# Minibinder variants against a Trinickia phosphate ABC transporter substrate-binding protein

Target sequence: MLRAICAGAALALCASAGHAELVVVVSAKSPVSTLSADEVADIYLGRTSQLPGGARVVPIDLADDADRRASFYRIVCGKSAAQLRAYWSKLVFTGSGQPPREVADTEALKKLIASGTNAIGYIDSGQLDASVKAVLTLH

Starting binder, 77 residues: SAELEAALALEGRLEELREISPPRDQRDARLPLRIYREHVARYRRTGSAQAEADLQVVFEVFKEIAATLEARRRARQ

Co-folded model of the target and the binder:
């Protein structure tokens, strides 16, 4: 008389595994291999339109994940969402700059890069592929 | 509260300065004023600590915008 006790399926904790590390990326074809947080901040805050070496660069914001955007700006620029809105309000008012162009998601960013736009963006490291190169990893 | 009274006074002052400014300044102040109103309204609606902190951040910057518009007005006189 043997009773097989089927242990109930362990409910795997669905901790999101898709948000490992946040990485700053450029085109895989770019000669730039690394950037400092300060260099990325200068680009994203409109202080420069160039990568090291002089190539033009277009900063891109991603619309699909507000927490990822907030983490990026906090780590790279030291700015909260309110501080960022205040910063751009002043620069727009003085005619001194415009906030980064916004695209829907990582796939839209990769399409911009494939079309020849020299873009810089931030993505989850799990979204890396052969079209982009990580130039800064954010912890 | 004194904090809300100060915020509403600055909102009113920004509106007045914008209306008497040249068309370029009126246009350039439109987005800042909208952002400021949104933060005042959120604080007024919720009273939350986060809304208060956010309003304080934007309040300081928008005092600078008002001062800039005022200085430009004086220079035109």
């Amino acid at each position: 008389m043997l009773r097989a006790i089927c242990a109930g399926a362990a409910l795997a904790l669905c901790a999101s595994a898709g948000h490992a590390e946040l990485v700053v990326v450029v085109s895989a074809k770019s000669p730039v291999s690394t950037l400092s947080a300060d260099e990325v901040a200068d680009i994203y805050l409109g202080r420069t339109s160039q990568l090291p070496g002089g190539a033009r660069v277009v900063p891109i914001d991603l619309a699909d994940d507000a927490d990822r955007r907030a983490s990026f700006y906090r780590i790279v620029c030291g700015k909260s969402a309110a501080q960022l809105r205040a910063y751009w309000s002043k620069l727009v008012f003085t005619g001194s700059g415009q906030p980064p162009r916004e695209v829907a998601d990582t796939e839209a960013l990769k399409k911009l890069i494939a079309s020849g736009t020299n873009a810089i963006g931030y993505i989850d490291s799990g979204q890396l592929d052969a079209s982009v190169k990580a130039v800064l990893t954010l912890h | 509260s004194a904090e809300l009274e100060a915020a509403l006074a600055l909102e009113g002052r920004l509106e007045e300065l914008r209306e008497i400014s040249p068309p370029r300044d009126q246009r350039d102040a439109r987005l800042p004023l909208r952002i400021y109103r949104e933060h005042v309204a959120r604080y007024r609606r919720t009273g939350s600590a986060q809304a208060e902190a956010d309003l304080q951040v934007v309040f300081e910057v928008f005092k600078e915008i008002a001062a800039t518009l005022e200085a430009r007005r004086r220079a035109r006189q």

The site on this substrate-binding protein was mostly helical, comprising target residues A82, Q83, R85, A86, S89, K90, V92, F93 and T94, with G95 and P99 in loops. It combined small and nonpolar side chains with polar groups and the positive charges of R85 and K90.

All structures and outcomes here came from computational prediction, and real binding may differ. Each variant was built on and compared with the template, meaning the best design at that point. Residues belong to the binder unless marked as the target's.

## D54S and F62I

Predicted affinity fell when D54S and F62I were made together in helix 3, and neither was kept. The pair removed a negative charge and exchanged an aromatic ring for a branched aliphatic side chain. Neither the start nor this variant could be placed reliably on the target, so contacts offered no explanation.

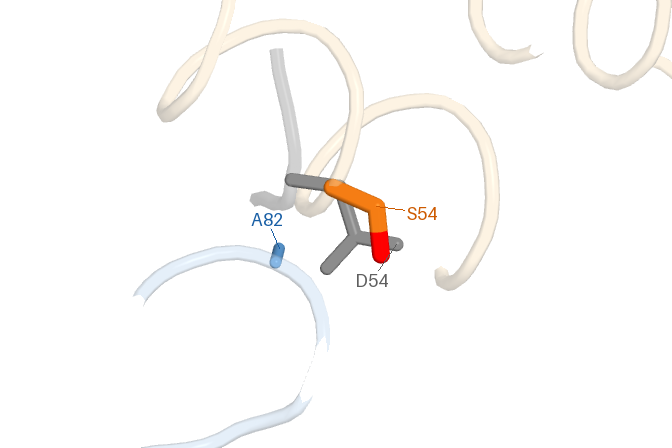
D54S near target A82, with the old side chain in gray, the new one in orange and the target in blue. Throughout, dashed lines are the polar contacts of just the one model drawn; the discussion ignores those that don't recur across predictions.

## D54N

The calculation disfavored D54N, leaving the start as the template. Asparagine preserved roughly the shape of aspartate without its charge, but the binding arrangement remained too uncertain to show why that mattered.

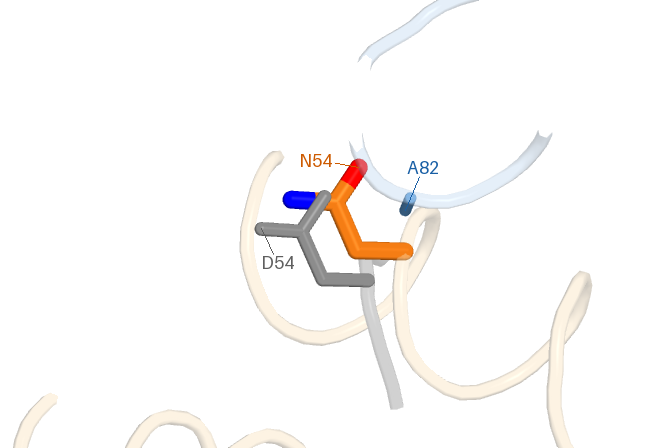
D54N beside target A82.

## D28R

With D28R in helix 2, predicted affinity rose sharply, and the variant became the template. The binder now took up a well-defined position, with R28 lying against target F93 and G95. Arginine's long chain and flat guanidinium group can cover an aromatic ring and the exposed backbone at a glycine, which probably suited this patch better than a short carboxylate did.

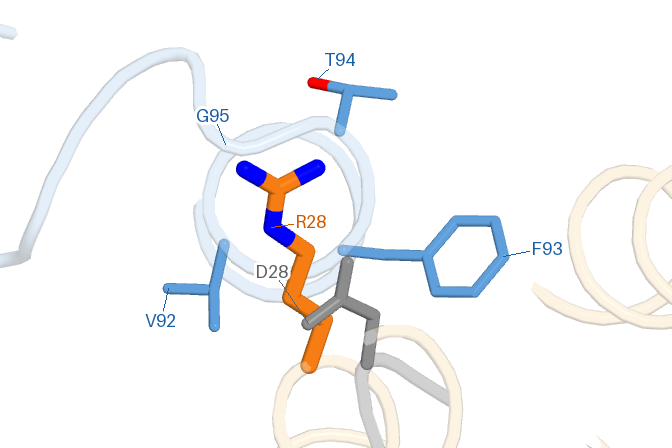
D28R with target V92, F93, T94 and G95.

## E38T and E60P

The variant carrying E38T in helix 2 and E60P in helix 3 was expected to be a stronger binder, and both mutations were carried forward. Neither position touched the target consistently, before or after. Elsewhere, L31 and P32 gained contact with target V92, and V58 with target A82.

The benefit was therefore probably indirect, perhaps a change in how the helices sat or the removal of negative charge. The two mutations could not be credited separately, and since proline usually strains a helix, this was no general case for adding one.

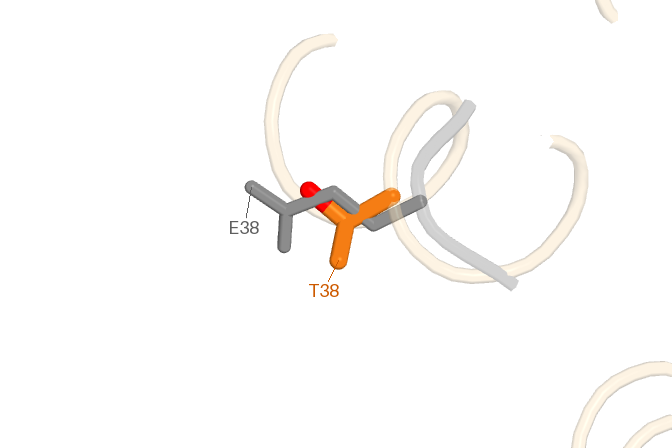
E38T, with no target residue near enough to be drawn.

## L31M and V57Y

Combining L31M with V57Y lowered predicted affinity, and the template stayed as it was. M31 kept leucine's contact with target V92 and also reached target W88, while Y57 lay against target A82 and Q83 as valine had. However, P32 parted from target V92, and V61 from target K90. The new side chains may have disturbed the fit of their neighbors, though either mutation could have been responsible.

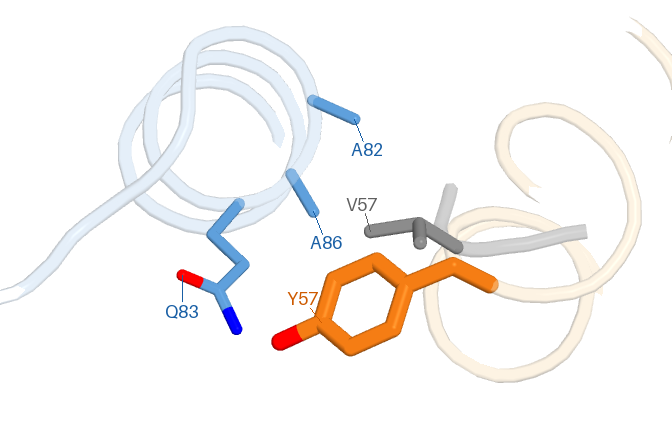
V57Y with target A82, Q83 and A86.

## E64F

E64F in helix 3 left predicted affinity about level and was not adopted. E64 had formed a salt bridge with target K90, whereas F64 rested against target K90, F93 and T94. The added nonpolar contact seemed only to make up for the lost charge pair.

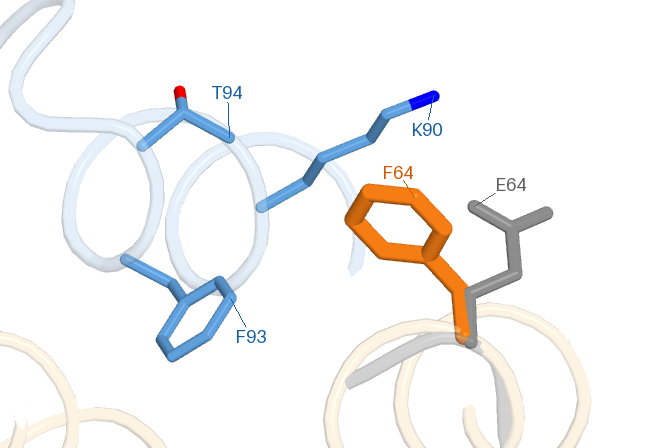
E64F with target K90, F93 and T94.

## P32Q and D54Q

The calculation strongly disfavored P32Q with D54Q, and both were dropped. In the template, P32 sat against target S89 and V92, and D54 against target A82. With glutamines there, the binder no longer had a dependable placement. Longer, flexible polar side chains may have fitted these close contacts poorly, but their separate effects were unresolved.

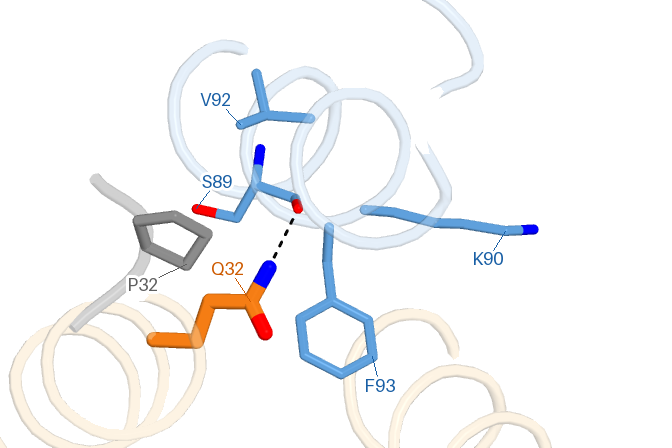
P32Q with target S89, K90, V92 and F93.

## F62H

F62H in helix 3 raised predicted affinity and joined the template. Where phenylalanine had simply leaned on target S89, histidine formed a hydrogen bond with it. A ring with polar nitrogens was plausibly a better partner for serine than a hydrocarbon ring.

The surrounding contacts also changed. L31 reached target P99 and I65 met target S89, while P32 lost target V92 and the salt bridge from E64 to target K90 disappeared. R42 came close to target R85, a potentially repulsive pairing.

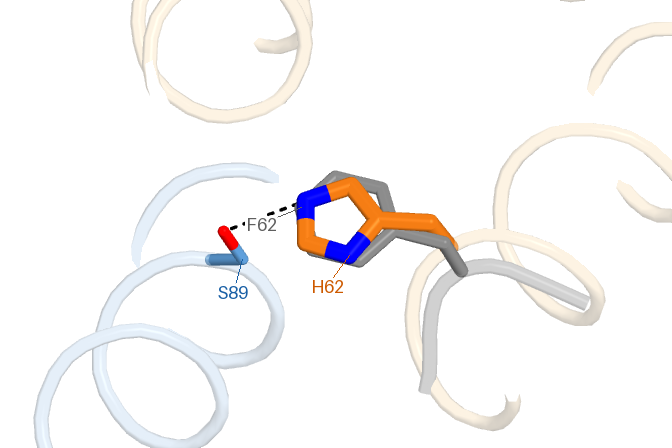
F62H beside target S89.

## R28P and H39N

A much weaker binder was expected from R28P with H39N, so neither mutation was retained. R28 had covered target F93 and G95, and H39 had met target A82 and R85. Neither replacement held a lasting contact, the binder shifted, and V58 came away from target A82. Shortening both side chains probably loosened helix 2 at both ends of the site, and proline may also have altered the backbone.

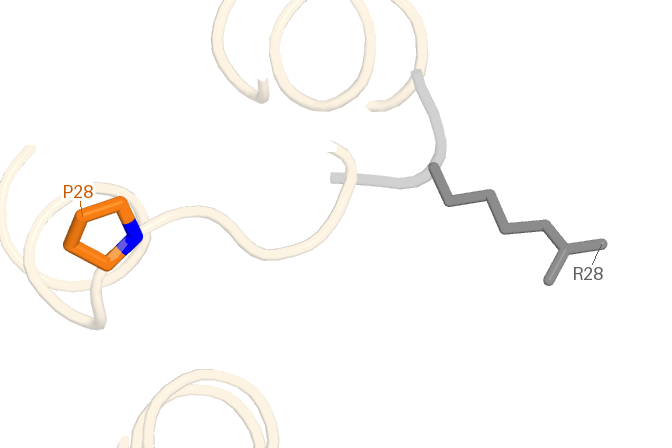
R28P, with the old binder laid onto the new pose and no target residue close enough to draw.

## V57E

Predicted affinity was essentially unchanged by V57E, and valine stayed. Glutamate touched the same target residues, A82 and Q83, and E64 regained its salt bridge with target K90. Position 57 thus appeared to accept either a small nonpolar side chain or an acidic one.

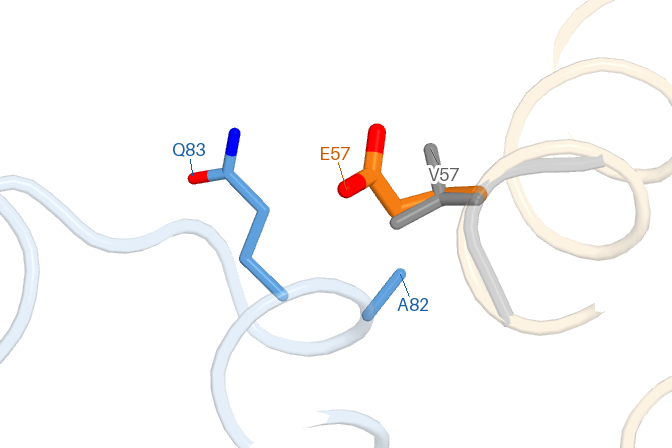
V57E with target A82 and Q83.

## A2P and A29L

The calculation had no clear preference for A2P with A29L, and the template was kept. Position 2, in helix 1, made no persistent target contact as either residue. A29 had touched target F93, but L29 did not hold that contact, suggesting that it contributed little.

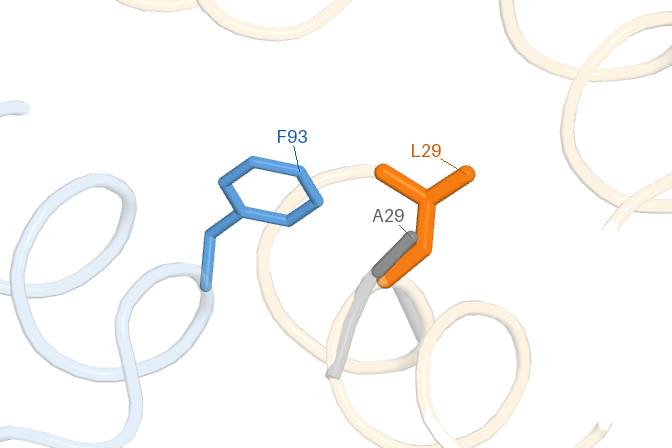
A29L with target F93.

## V58W and H62L

Predicted affinity fell steeply with V58W and H62L, and the pair was discarded. V58 had fitted against target A82 and H62 had hydrogen-bonded to target S89, but the variant could not be positioned with any certainty. Tryptophan may have been too bulky for valine's place, and leucine's side chain could not form the hydrogen bond. Either or both could have caused the fall.

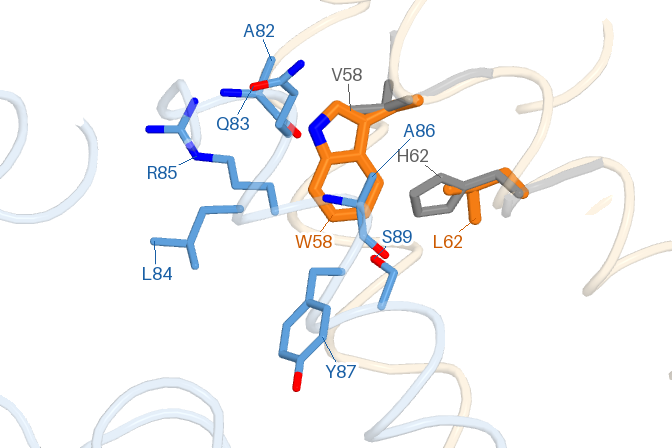
V58W and H62L laid onto the earlier design's pose, with target A82, Q83, L84, R85, A86, Y87 and S89.

## P32V

P32V alone was expected to give a far weaker binder, so proline remained. P32 had touched target S89, and valine touched both S89 and V92 of the target. Nearby, however, R28 lost target G95, A29 lost target F93 and L31 lost target P99.

Proline's constrained ring probably shaped this part of helix 2 so that its neighbors could reach the target. That reading also fitted the earlier variant containing P32Q.

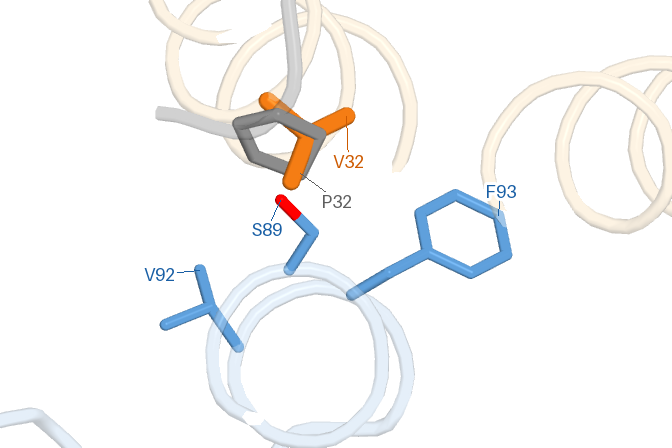
P32V with target S89, V92 and F93.

## H39F and V57E

Pairing H39F with V57E made little difference to predicted affinity, and neither was taken up. F39 met target A82 and R85 as histidine had, and E57 stayed against target A82 and Q83. H62 gained packing against target S89, E64 paired with target K90 again, and R42 was no longer close to target R85. Since V57E alone had also been neutral, either ring seemed adequate at position 39.

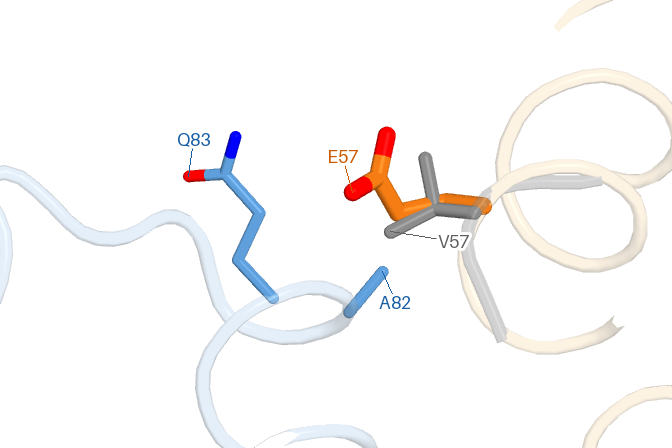
V57E in the double variant, with target A82 and Q83.

## R72H

R72H in helix 3 came out about even with the template in the calculation and was not kept. Arginine had only grazed target F93, and histidine made no stable contact. E64 recovered its salt bridge with target K90, while R28 lost target G95. Position 72 appeared to be peripheral.

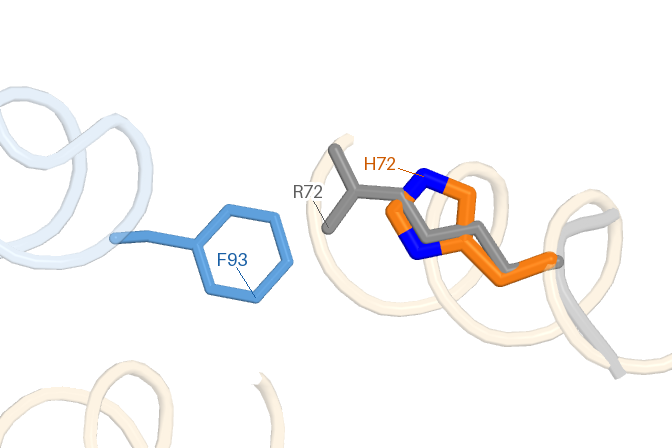
R72H with target F93.

## R28W and T68L

Together, R28W and T68L lowered predicted affinity and were set aside. W28 still lay against target F93 and G95, and L68 against target F93 as threonine had. R72 also settled onto target F93, and E64 paired with target K90. These contacts did not explain the fall, which could not be assigned to either mutation alone.

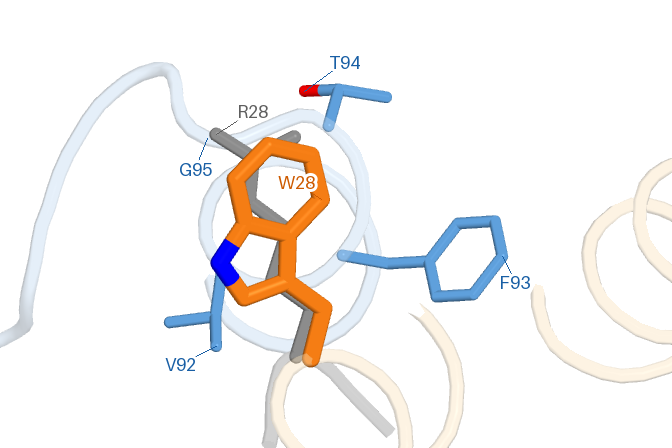
R28W with target V92, F93, T94 and G95.

## The resulting design

The best design overall was the template established by F62H. It carried D28R, E38T, E60P and F62H, had a confidently modelled interface, and was expected to be a much stronger binder than the start.

Final sequence: SAELEAALALEGRLEELREISPPRDQRRARLPLRIYRTHVARYRRTGSAQAEADLQVVFPVHKEIAATLEARRRARQ

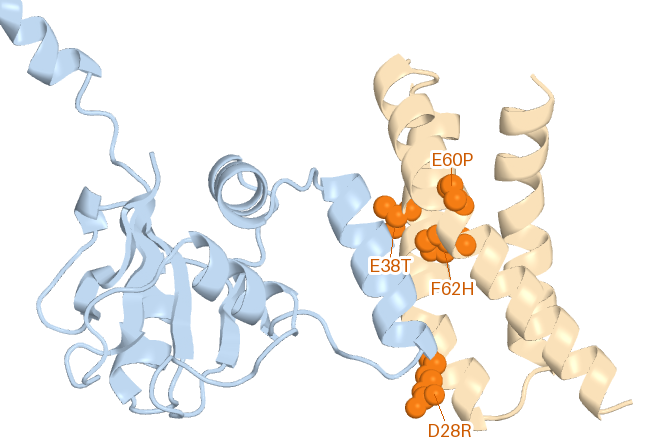
The whole final complex, with the target in pale blue, the binder in pale orange and side chains that differ from the start as orange spheres.

## What this target wants from a binder

The predictions favored an interface built from helices 2 and 3. The clearest preferences, each isolated by a single mutation, were arginine at 28 against target F93 and G95, proline at 32 against target S89, and a hydrogen-bonding histidine at 62 facing that same serine.

Around these, A29, I65, T68 and L69 gathered on target F93, L31 covered target V92 and P99, I35 met target R85, and V61 met target K90. Target A82 was surrounded by H39, D54, V57 and V58. Here the calculation preferred aspartate to asparagine at 54, and accepted histidine or phenylalanine at 39 and valine or glutamate at 57. T38 and P60 were favored as a pair without steady contacts of their own.

The predictions argued against replacing P32 and, less certainly because the mutations were paired, against bulk at 58, a nonpolar side chain at 62 in that combination, or shorter side chains at 28 and 39. Variants that added hydrophobic bulk around target F93 or restored the salt bridge to target K90 brought no rise in predicted affinity.